Designing a minibinder against a Capnocytophaga hydrolase

The surface this binder covers is built mostly from loops, with a few stretches of strand and helix alongside, and it mixes aromatic and aliphatic side chains with polar and acidic ones. It belongs to an alpha/beta fold hydrolase from Capnocytophaga, and the sequence used here may be just one domain of that protein.

The target sequence: MKGFSLNYLVRPAIIEQENGKSPAIFMLHGYGQNKEEFFSIANELPQEYIVISIQAPYKLSDSQFFWYAIELVSSKWCDIVQAQAIQHKLLTFIEQACDRFNIDMDKVTFMGFDQGGILSLSLAISFPEKVQRVVAINSYIDKKLLSFNYQKNNFANLRVCLLHGYSNEVVPLEWAEDTMTFLKNLHIRYAFQTFASGHVFSAEMFYEVKTWIEENSIAENNPS

The starting design, a minibinder of 64 residues: SMRVEPIEIHDDGRAVLLVTTPEGEGRVILVKKGDRVEVEYRDVEETEPLEQVVKLHVWALLRL

Computed backbone of the complex, before any changes:
């Protein structure tokens, strides 16, 4: 669609809300994946939600994309500039999608794997008025991506679900445990669960995602 | 301070990683051979942070 800052796939909301605005789930893939990666599960997510799978803008190959270059110990501005540009593109995309698809901006969920999870967590912590639920899979918080004054934000409406494979050699379990501690210190409500898997989004993890979304529902017609 | 930039991932299972450090630039070249990935070329030192990024790229190559 012309005018959108990023490429995406959409599953429309099946069940209409009384006010004509739908809750939304935005799905962010991992490093070297694409918008199709998660979209296979969209049909099994609650029918009240519009589900939007977003493709990262930077190409590795015809079928592989990434959100920003990886920096392990930053010099002052390189990774931060690219990562800030992607966060601005995502915020712009959310606003465009909310307008085009009649999304309730107070009922936004992000679901991310790996690098997509890092961005999902960073957006929610930096802008909790725009993202109210996060499911982060095999991922972690990168403090370099957080807004300058994130510690002053109000996290009363933010809930986070962390799912991690404890055999993950790509994103070690310790990084998820550090994320859990970070969330605890910010007084953010979270759930944390580990699985007997590596760097994958497993069927067991997906079942837990569905359960958690239903139990932590922000959709008007869906009981908790 | 270290930056790792994938500058090429080929459909034939080869990935070129540009590694930038304060000392300069170097490369790690990974090649998928069947169900495993080998380092074809390296002119930068192995460090624990770099090897973690290499594991991510091995994972990405094995998905091809």

Every structure and binding outcome below is a computed prediction, not a measurement. Each candidate makes one or more replacements in the best design so far, called the reference, and is compared with it. The first reference is the starting design, which the model cannot place on the target with any confidence.

1. For A60G, the model expects binding to fall. Ala60 lies in the binder's helix, and neither version settles into a reliable position on the target, so there are no contacts to compare. Glycine makes the backbone more flexible and tends to destabilize helices, which may be the cost here. Ala60 stays.

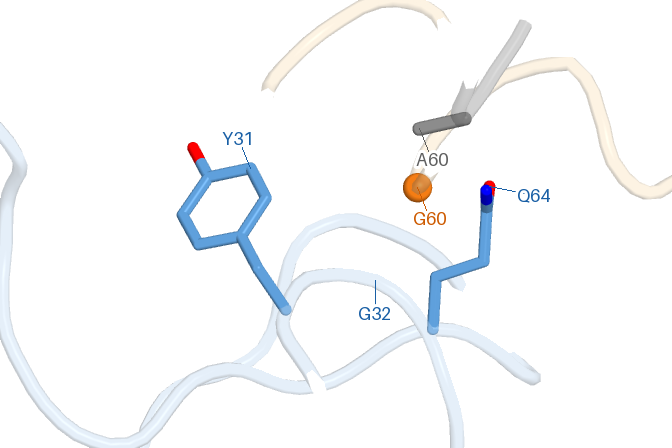
A60G near the target's Tyr31, Gly32 and Gln64, with the old side chain in gray, the new one in orange and target residues in blue. Here and below, any dashes link polar atoms that lie close in one sampled model; the text goes by what most predictions agree on, which may be fewer bonds.

2. When W59Y is introduced, the predicted complex is about as stable as before. The model does now place the binder, with Tyr59 on its helix resting against the target's Val170, His199 and Val200 and hydrogen bonding to the backbone of His199. Tyrosine and tryptophan both offer a flat ring and a hydrogen bond donor, so they may be able to do similar work. With no overall gain, the reference keeps Trp59.

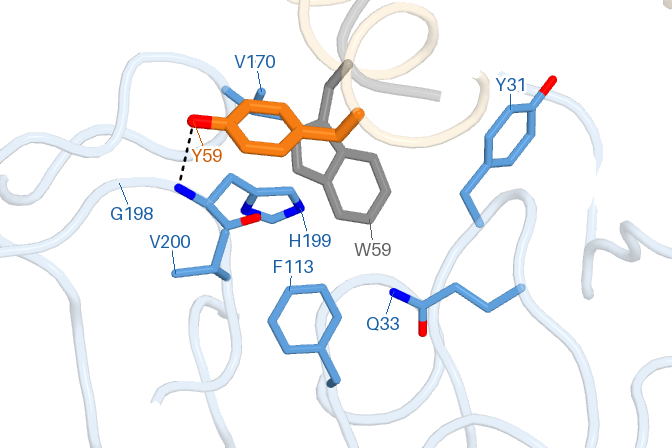
W59Y with nearby target residues, including Phe113, Val170, His199 and Val200.

3. Q52E seems to diminish predicted affinity. The replacement keeps the shape of this helix side chain but swaps a neutral amide for a negative charge, which might be unwelcome near an acidic surface. The binder's placement is uncertain both before and after, so contacts cannot test that idea. Gln52 is retained.

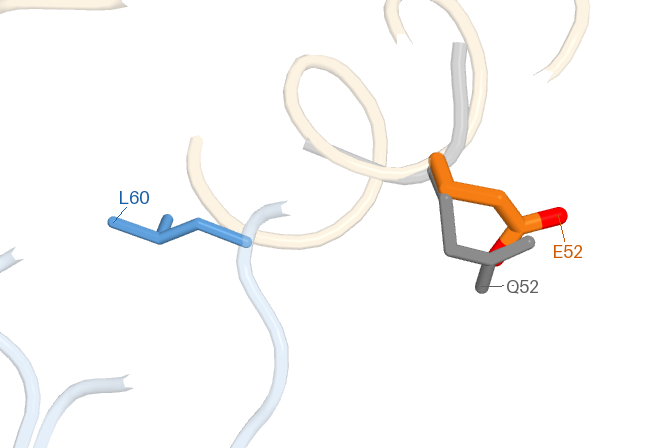
Q52E, with the old binder laid onto the new pose and the target's Leu60 drawn.

4. For L56F, the model expects weaker binding. A branched aliphatic side chain on the binder's helix becomes a larger aromatic one, and the binder still finds no dependable place to sit. Extra hydrophobic bulk at this position is apparently not enough in this design, and Leu56 remains.

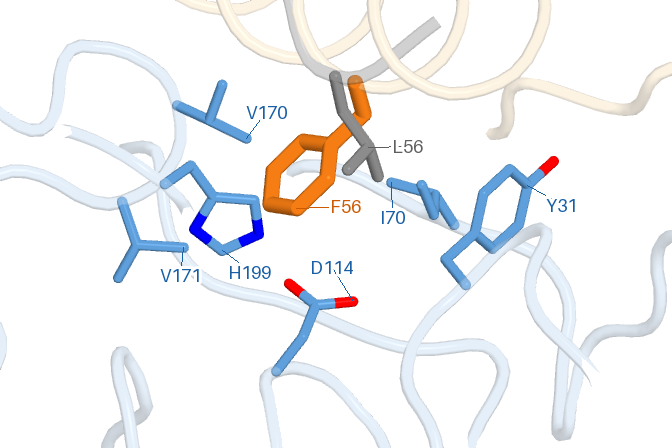
L56F among target residues including Tyr31, Ile70, Asp114 and Val170.

5. When L64V is introduced, the modelled complex is essentially no different in strength. Leu64 is the binder's last residue, in the short loop after the helix, and neither version docks convincingly. Chain ends are often mobile, which may be why a smaller hydrophobic side chain matters so little. The reference is unchanged.

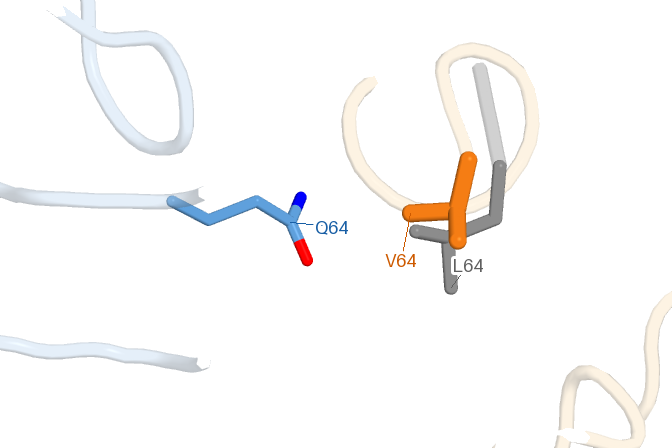
L64V beside the target's Gln64.

6. H57F seems to enhance affinity in the prediction. Where the histidine version has no settled position, the binder now docks with Phe57, on its helix, lying against the target's Tyr31 and Ile70. Histidine is a polar ring that needs hydrogen bond partners when buried, whereas phenylalanine can simply shed water and press against nonpolar neighbors. That probably suits this aromatic and aliphatic patch better. The candidate becomes the reference.

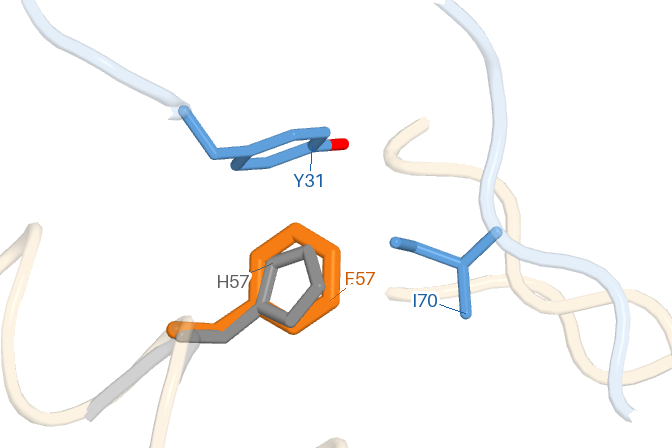
H57F next to the target's Tyr31 and Ile70.

7. For L50K+K55Q, the model expects binding to drop sharply. In the reference, the binder's Leu50 only grazes the target's Leu72, while its Lys55 lies against the target's Glu169. With both helix positions changed, the model can no longer place the binder reliably. One replacement puts a charge beside a nonpolar residue and the other removes a positive charge from beside an acid, so either could be responsible. Neither is kept.

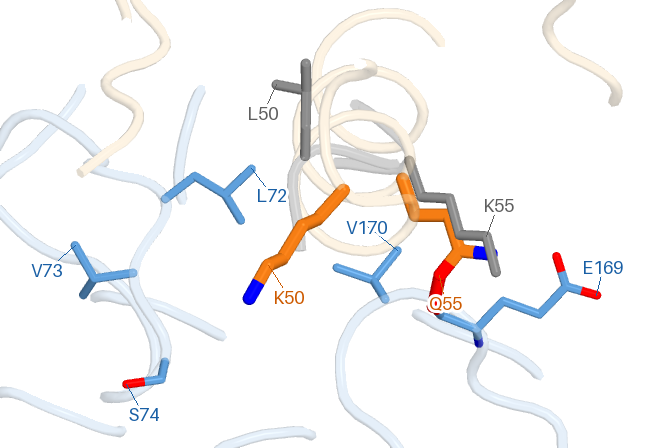
L50K+K55Q with target residues including Leu72, Glu169 and Val170.

8. When M2S+L56V is introduced, the complex is predicted to be weaker. Met2, on the binder's first strand, pairs backbone to backbone with the target's Leu72 and also packs against it. The binder's Leu56 nestles among the target's Tyr31, Ile70, Trp77 and Val170. After the change, the docking becomes uncertain. Both replacements shrink a hydrophobic contact, and valine is also a poorer helix former than leucine, but their effects cannot be separated. The reference stands.

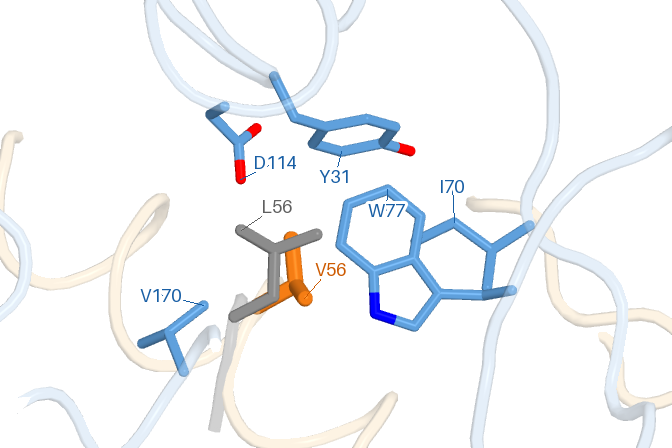
The L56V replacement amid the target's Tyr31, Ile70, Trp77, Asp114 and Val170.

9. I9R+L56Y seems to raise the computed affinity. On the binder's first strand, Arg9 trades isoleucine's packing against the target's Leu60 for a hydrogen bond to the target's Gln64. On the helix, Tyr56 keeps leucine's contacts with the target's Tyr31, Ile70, Trp77 and Val170, and reaches on to touch and hydrogen bond with Asp114. Tyrosine looks well matched to a hydrophobic hollow with an acid at its edge, since it has the hydroxyl that phenylalanine lacks. The rest of the helix adjusts too: Trp59 moves from the target's Gln33 to Asp114, and Ala60 gains contact with the target's Tyr31 and a backbone hydrogen bond to Gln64. Meanwhile, the binder's Gln52 leaves the target's Trp175, and its Arg63 loses a salt bridge to the target's Glu37. This candidate alone cannot divide the credit between the two replacements, and both enter the reference.

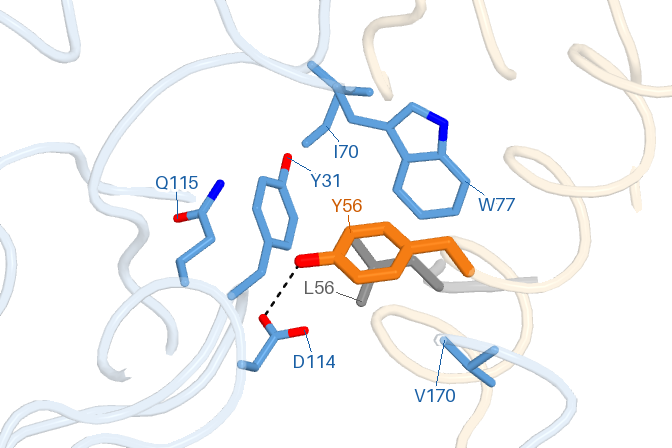
The L56Y replacement surrounded by the target's Tyr31, Ile70, Trp77, Asp114, Gln115 and Val170.

10. For Q52W, the model expects binding to fall steeply. The binder's Gln52 rests on the target's Trp77 and Pro172 and hydrogen bonds to the backbone of Glu169 and Val170. Tryptophan gives all of this up and touches only the target's Trp175. The site appears to need a slim side chain that can donate hydrogen bonds to the backbone. That would also fit the earlier result with glutamate, which has the right shape but cannot donate them. Gln52 stays.

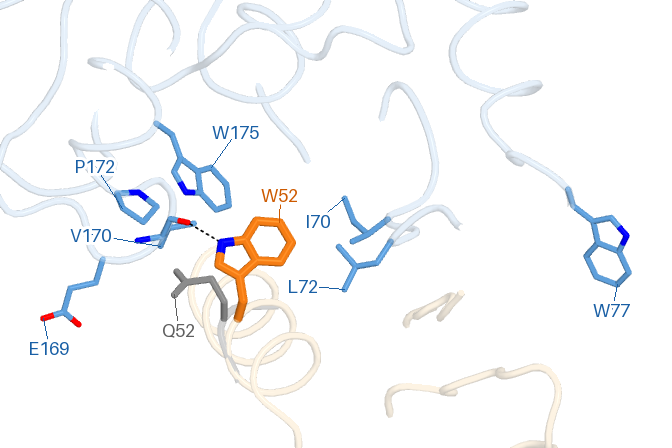
Q52W with target residues including Trp77, Glu169, Val170, Pro172 and Trp175.

11. When R63H is introduced, the modelled complex is weaker. Arg63, in the binder's terminal loop, hydrogen bonds to the backbone of the target's Gly32, while histidine makes no lasting contact, probably because it is too short. The binder also loses the salt bridge from Arg3 to the target's Glu71, the packing of Trp59 on the target's Asp114, and the backbone hydrogen bond from Ala60 to the target's Gln64. New contacts from Gln52 to the target's Trp175 and from Leu64 to the target's Gly32 do not appear to compensate. Arg63 is retained.

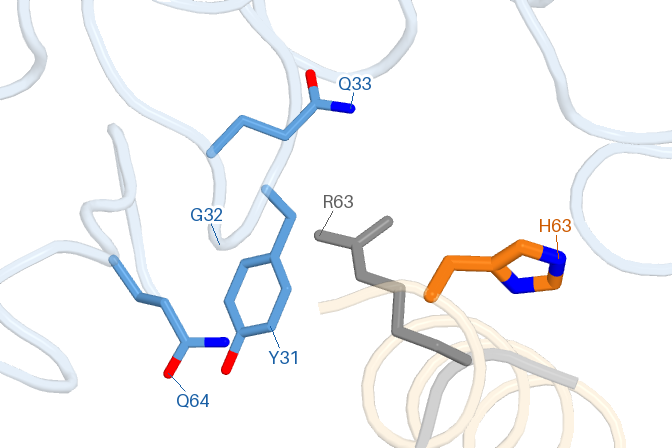
R63H near the target's Tyr31, Gly32, Gln33 and Gln64.

12. Y56A seems to cut predicted affinity severely. The binder's Tyr56 touches the target's Tyr31, Ile70, Trp77, Asp114 and Val170, with its hydrogen bond going to Asp114. With only a methyl group left in its place, the model loses confidence in where the binder sits. Alanine is very comfortable in a helix, so the likely cause is the loss of the ring and hydroxyl that fill this hollow. Tyr56 remains.

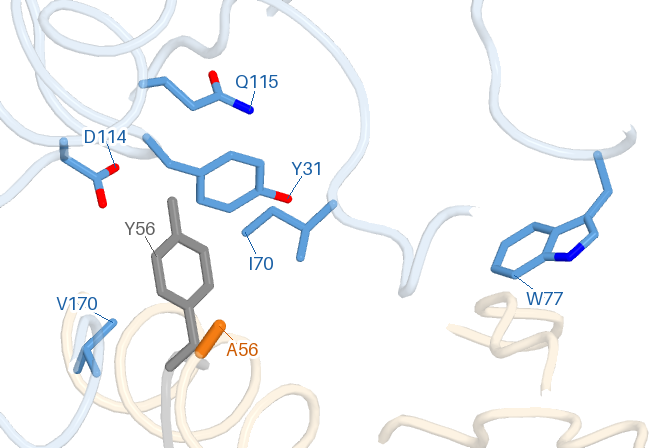
Y56A amid the target's Tyr31, Ile70, Trp77, Asp114, Gln115 and Val170.

13. For L62F, the model expects binding to rise. Position 62 is near the end of the binder's helix, and neither leucine nor phenylalanine makes a persistent contact with the target, so the contacts do not explain the gain. The larger ring might steady the binder's own fold, but that is a guess. Phe62 joins the reference.

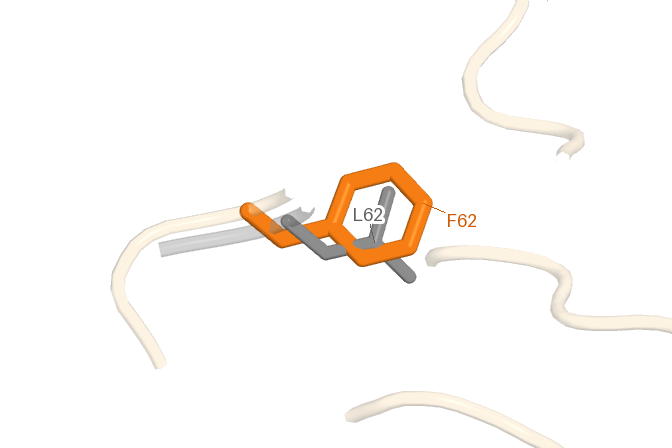
L62F, with no target residue close enough to be drawn.

14. When R9I is introduced, the predicted complex is about as tight as the reference. This restores the binder's original strand residue, exchanging the hydrogen bond to the target's Gln64 for packing on the target's Leu60. The two interactions appear to be worth about the same, which suggests that Tyr56 supplied most of the gain from I9R+L56Y. The reference keeps Arg9.

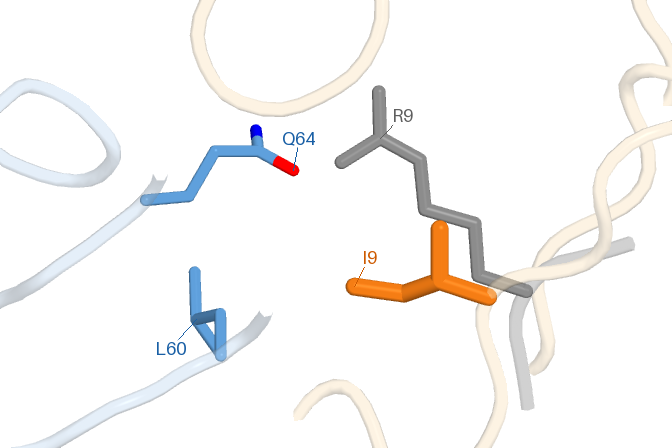
R9I beside the target's Leu60 and Gln64.

15. V53A seems to diminish affinity greatly, according to the model. Val53, on the binder's helix, fits against the target's Leu72 and Trp77, whereas alanine hardly reaches either. The replacement removes just two methyl groups, but it probably leaves a gap in a closely packed hydrophobic part of the interface. Val53 stays.

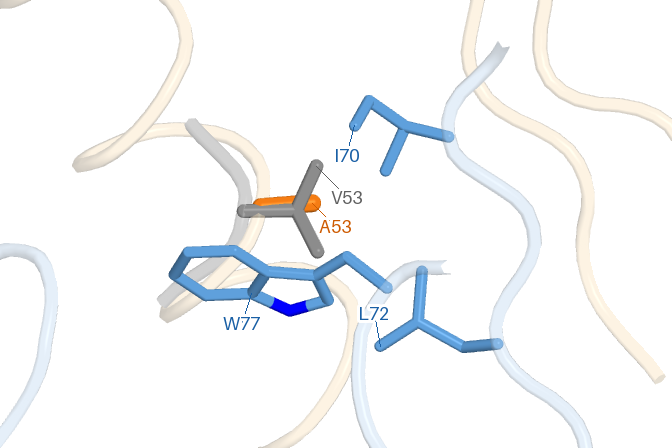
V53A facing the target's Ile70, Leu72 and Trp77.

16. For K55R, the model expects binding to hold. In the reference, Lys55 on the binder's helix merely brushes the target's Glu169 and Val170. Arginine forms a salt bridge with Glu169 and packs on Val170, yet the added contacts bring no clear benefit. Salt bridges near solvent often earn little, because both partners must give up water and freedom of movement. Lys55 is kept.

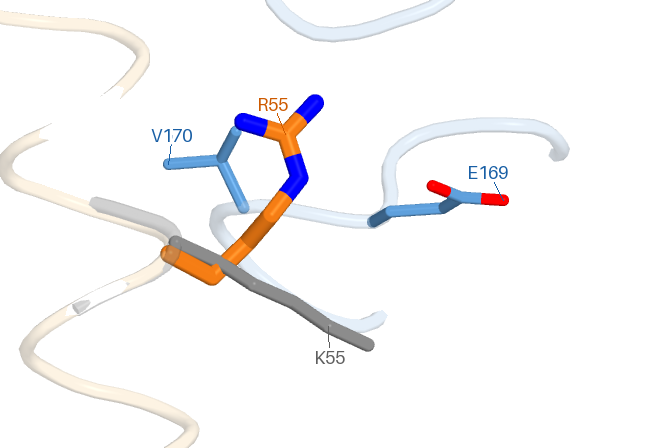
K55R next to the target's Glu169 and Val170.

The best design overall is candidate 13, which carries I9R+L56Y+H57F+L62F. It is predicted to bind far better than the starting design, and the model is confident about its interface.

The final sequence: SMRVEPIERHDDGRAVLLVTTPEGEGRVILVKKGDRVEVEYRDVEETEPLEQVVKYFVWALFRL

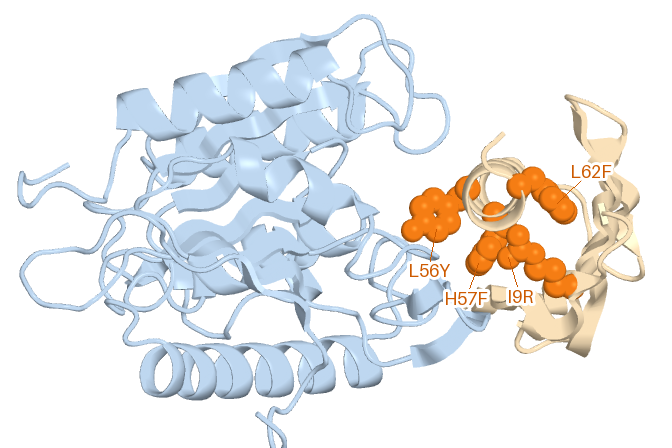
The whole final complex, with the target in pale blue, the binder in pale orange and the side chains that differ from the start as orange spheres.

So what does this target want? The predictions favor a helix that lays hydrophobic side chains against the target's Tyr31, Ile70, Leu72, Trp77 and Val170. Binder position 56 does best with tyrosine, which fills the hollow and hydrogen bonds to the target's Asp114. Position 57 prefers phenylalanine to histidine, and position 53 needs more bulk than alanine offers. At position 59, tryptophan lies against the target's Phe113, Asp114, Val170 and His199 and bonds to the backbone of His199; tyrosine does about as well there in the starting design.

Around that core, the predictions favor polar side chains that reach the target's backbone: Gln52 for Glu169 and Val170, and Arg63 for Gly32. The binder's first strand adds a second anchor, with Met2 and Val4 pairing with the backbone of the target's Leu72 and Ile70, and Arg3 forming salt bridges to the target's Glu71 and Asp79. There is more freedom at position 9, which takes arginine or isoleucine, and at 55, which takes lysine or arginine. Phenylalanine is favored at 62 for reasons the interface does not reveal.

The changes to avoid, on these predictions, are shrinking the side chains at 53 and 56, putting an acid or a bulky ring at 52, shortening Arg63 to histidine and placing glycine at 60. The pairs L50K+K55Q and M2S+L56V are also disfavored, though the share of each replacement is unknown.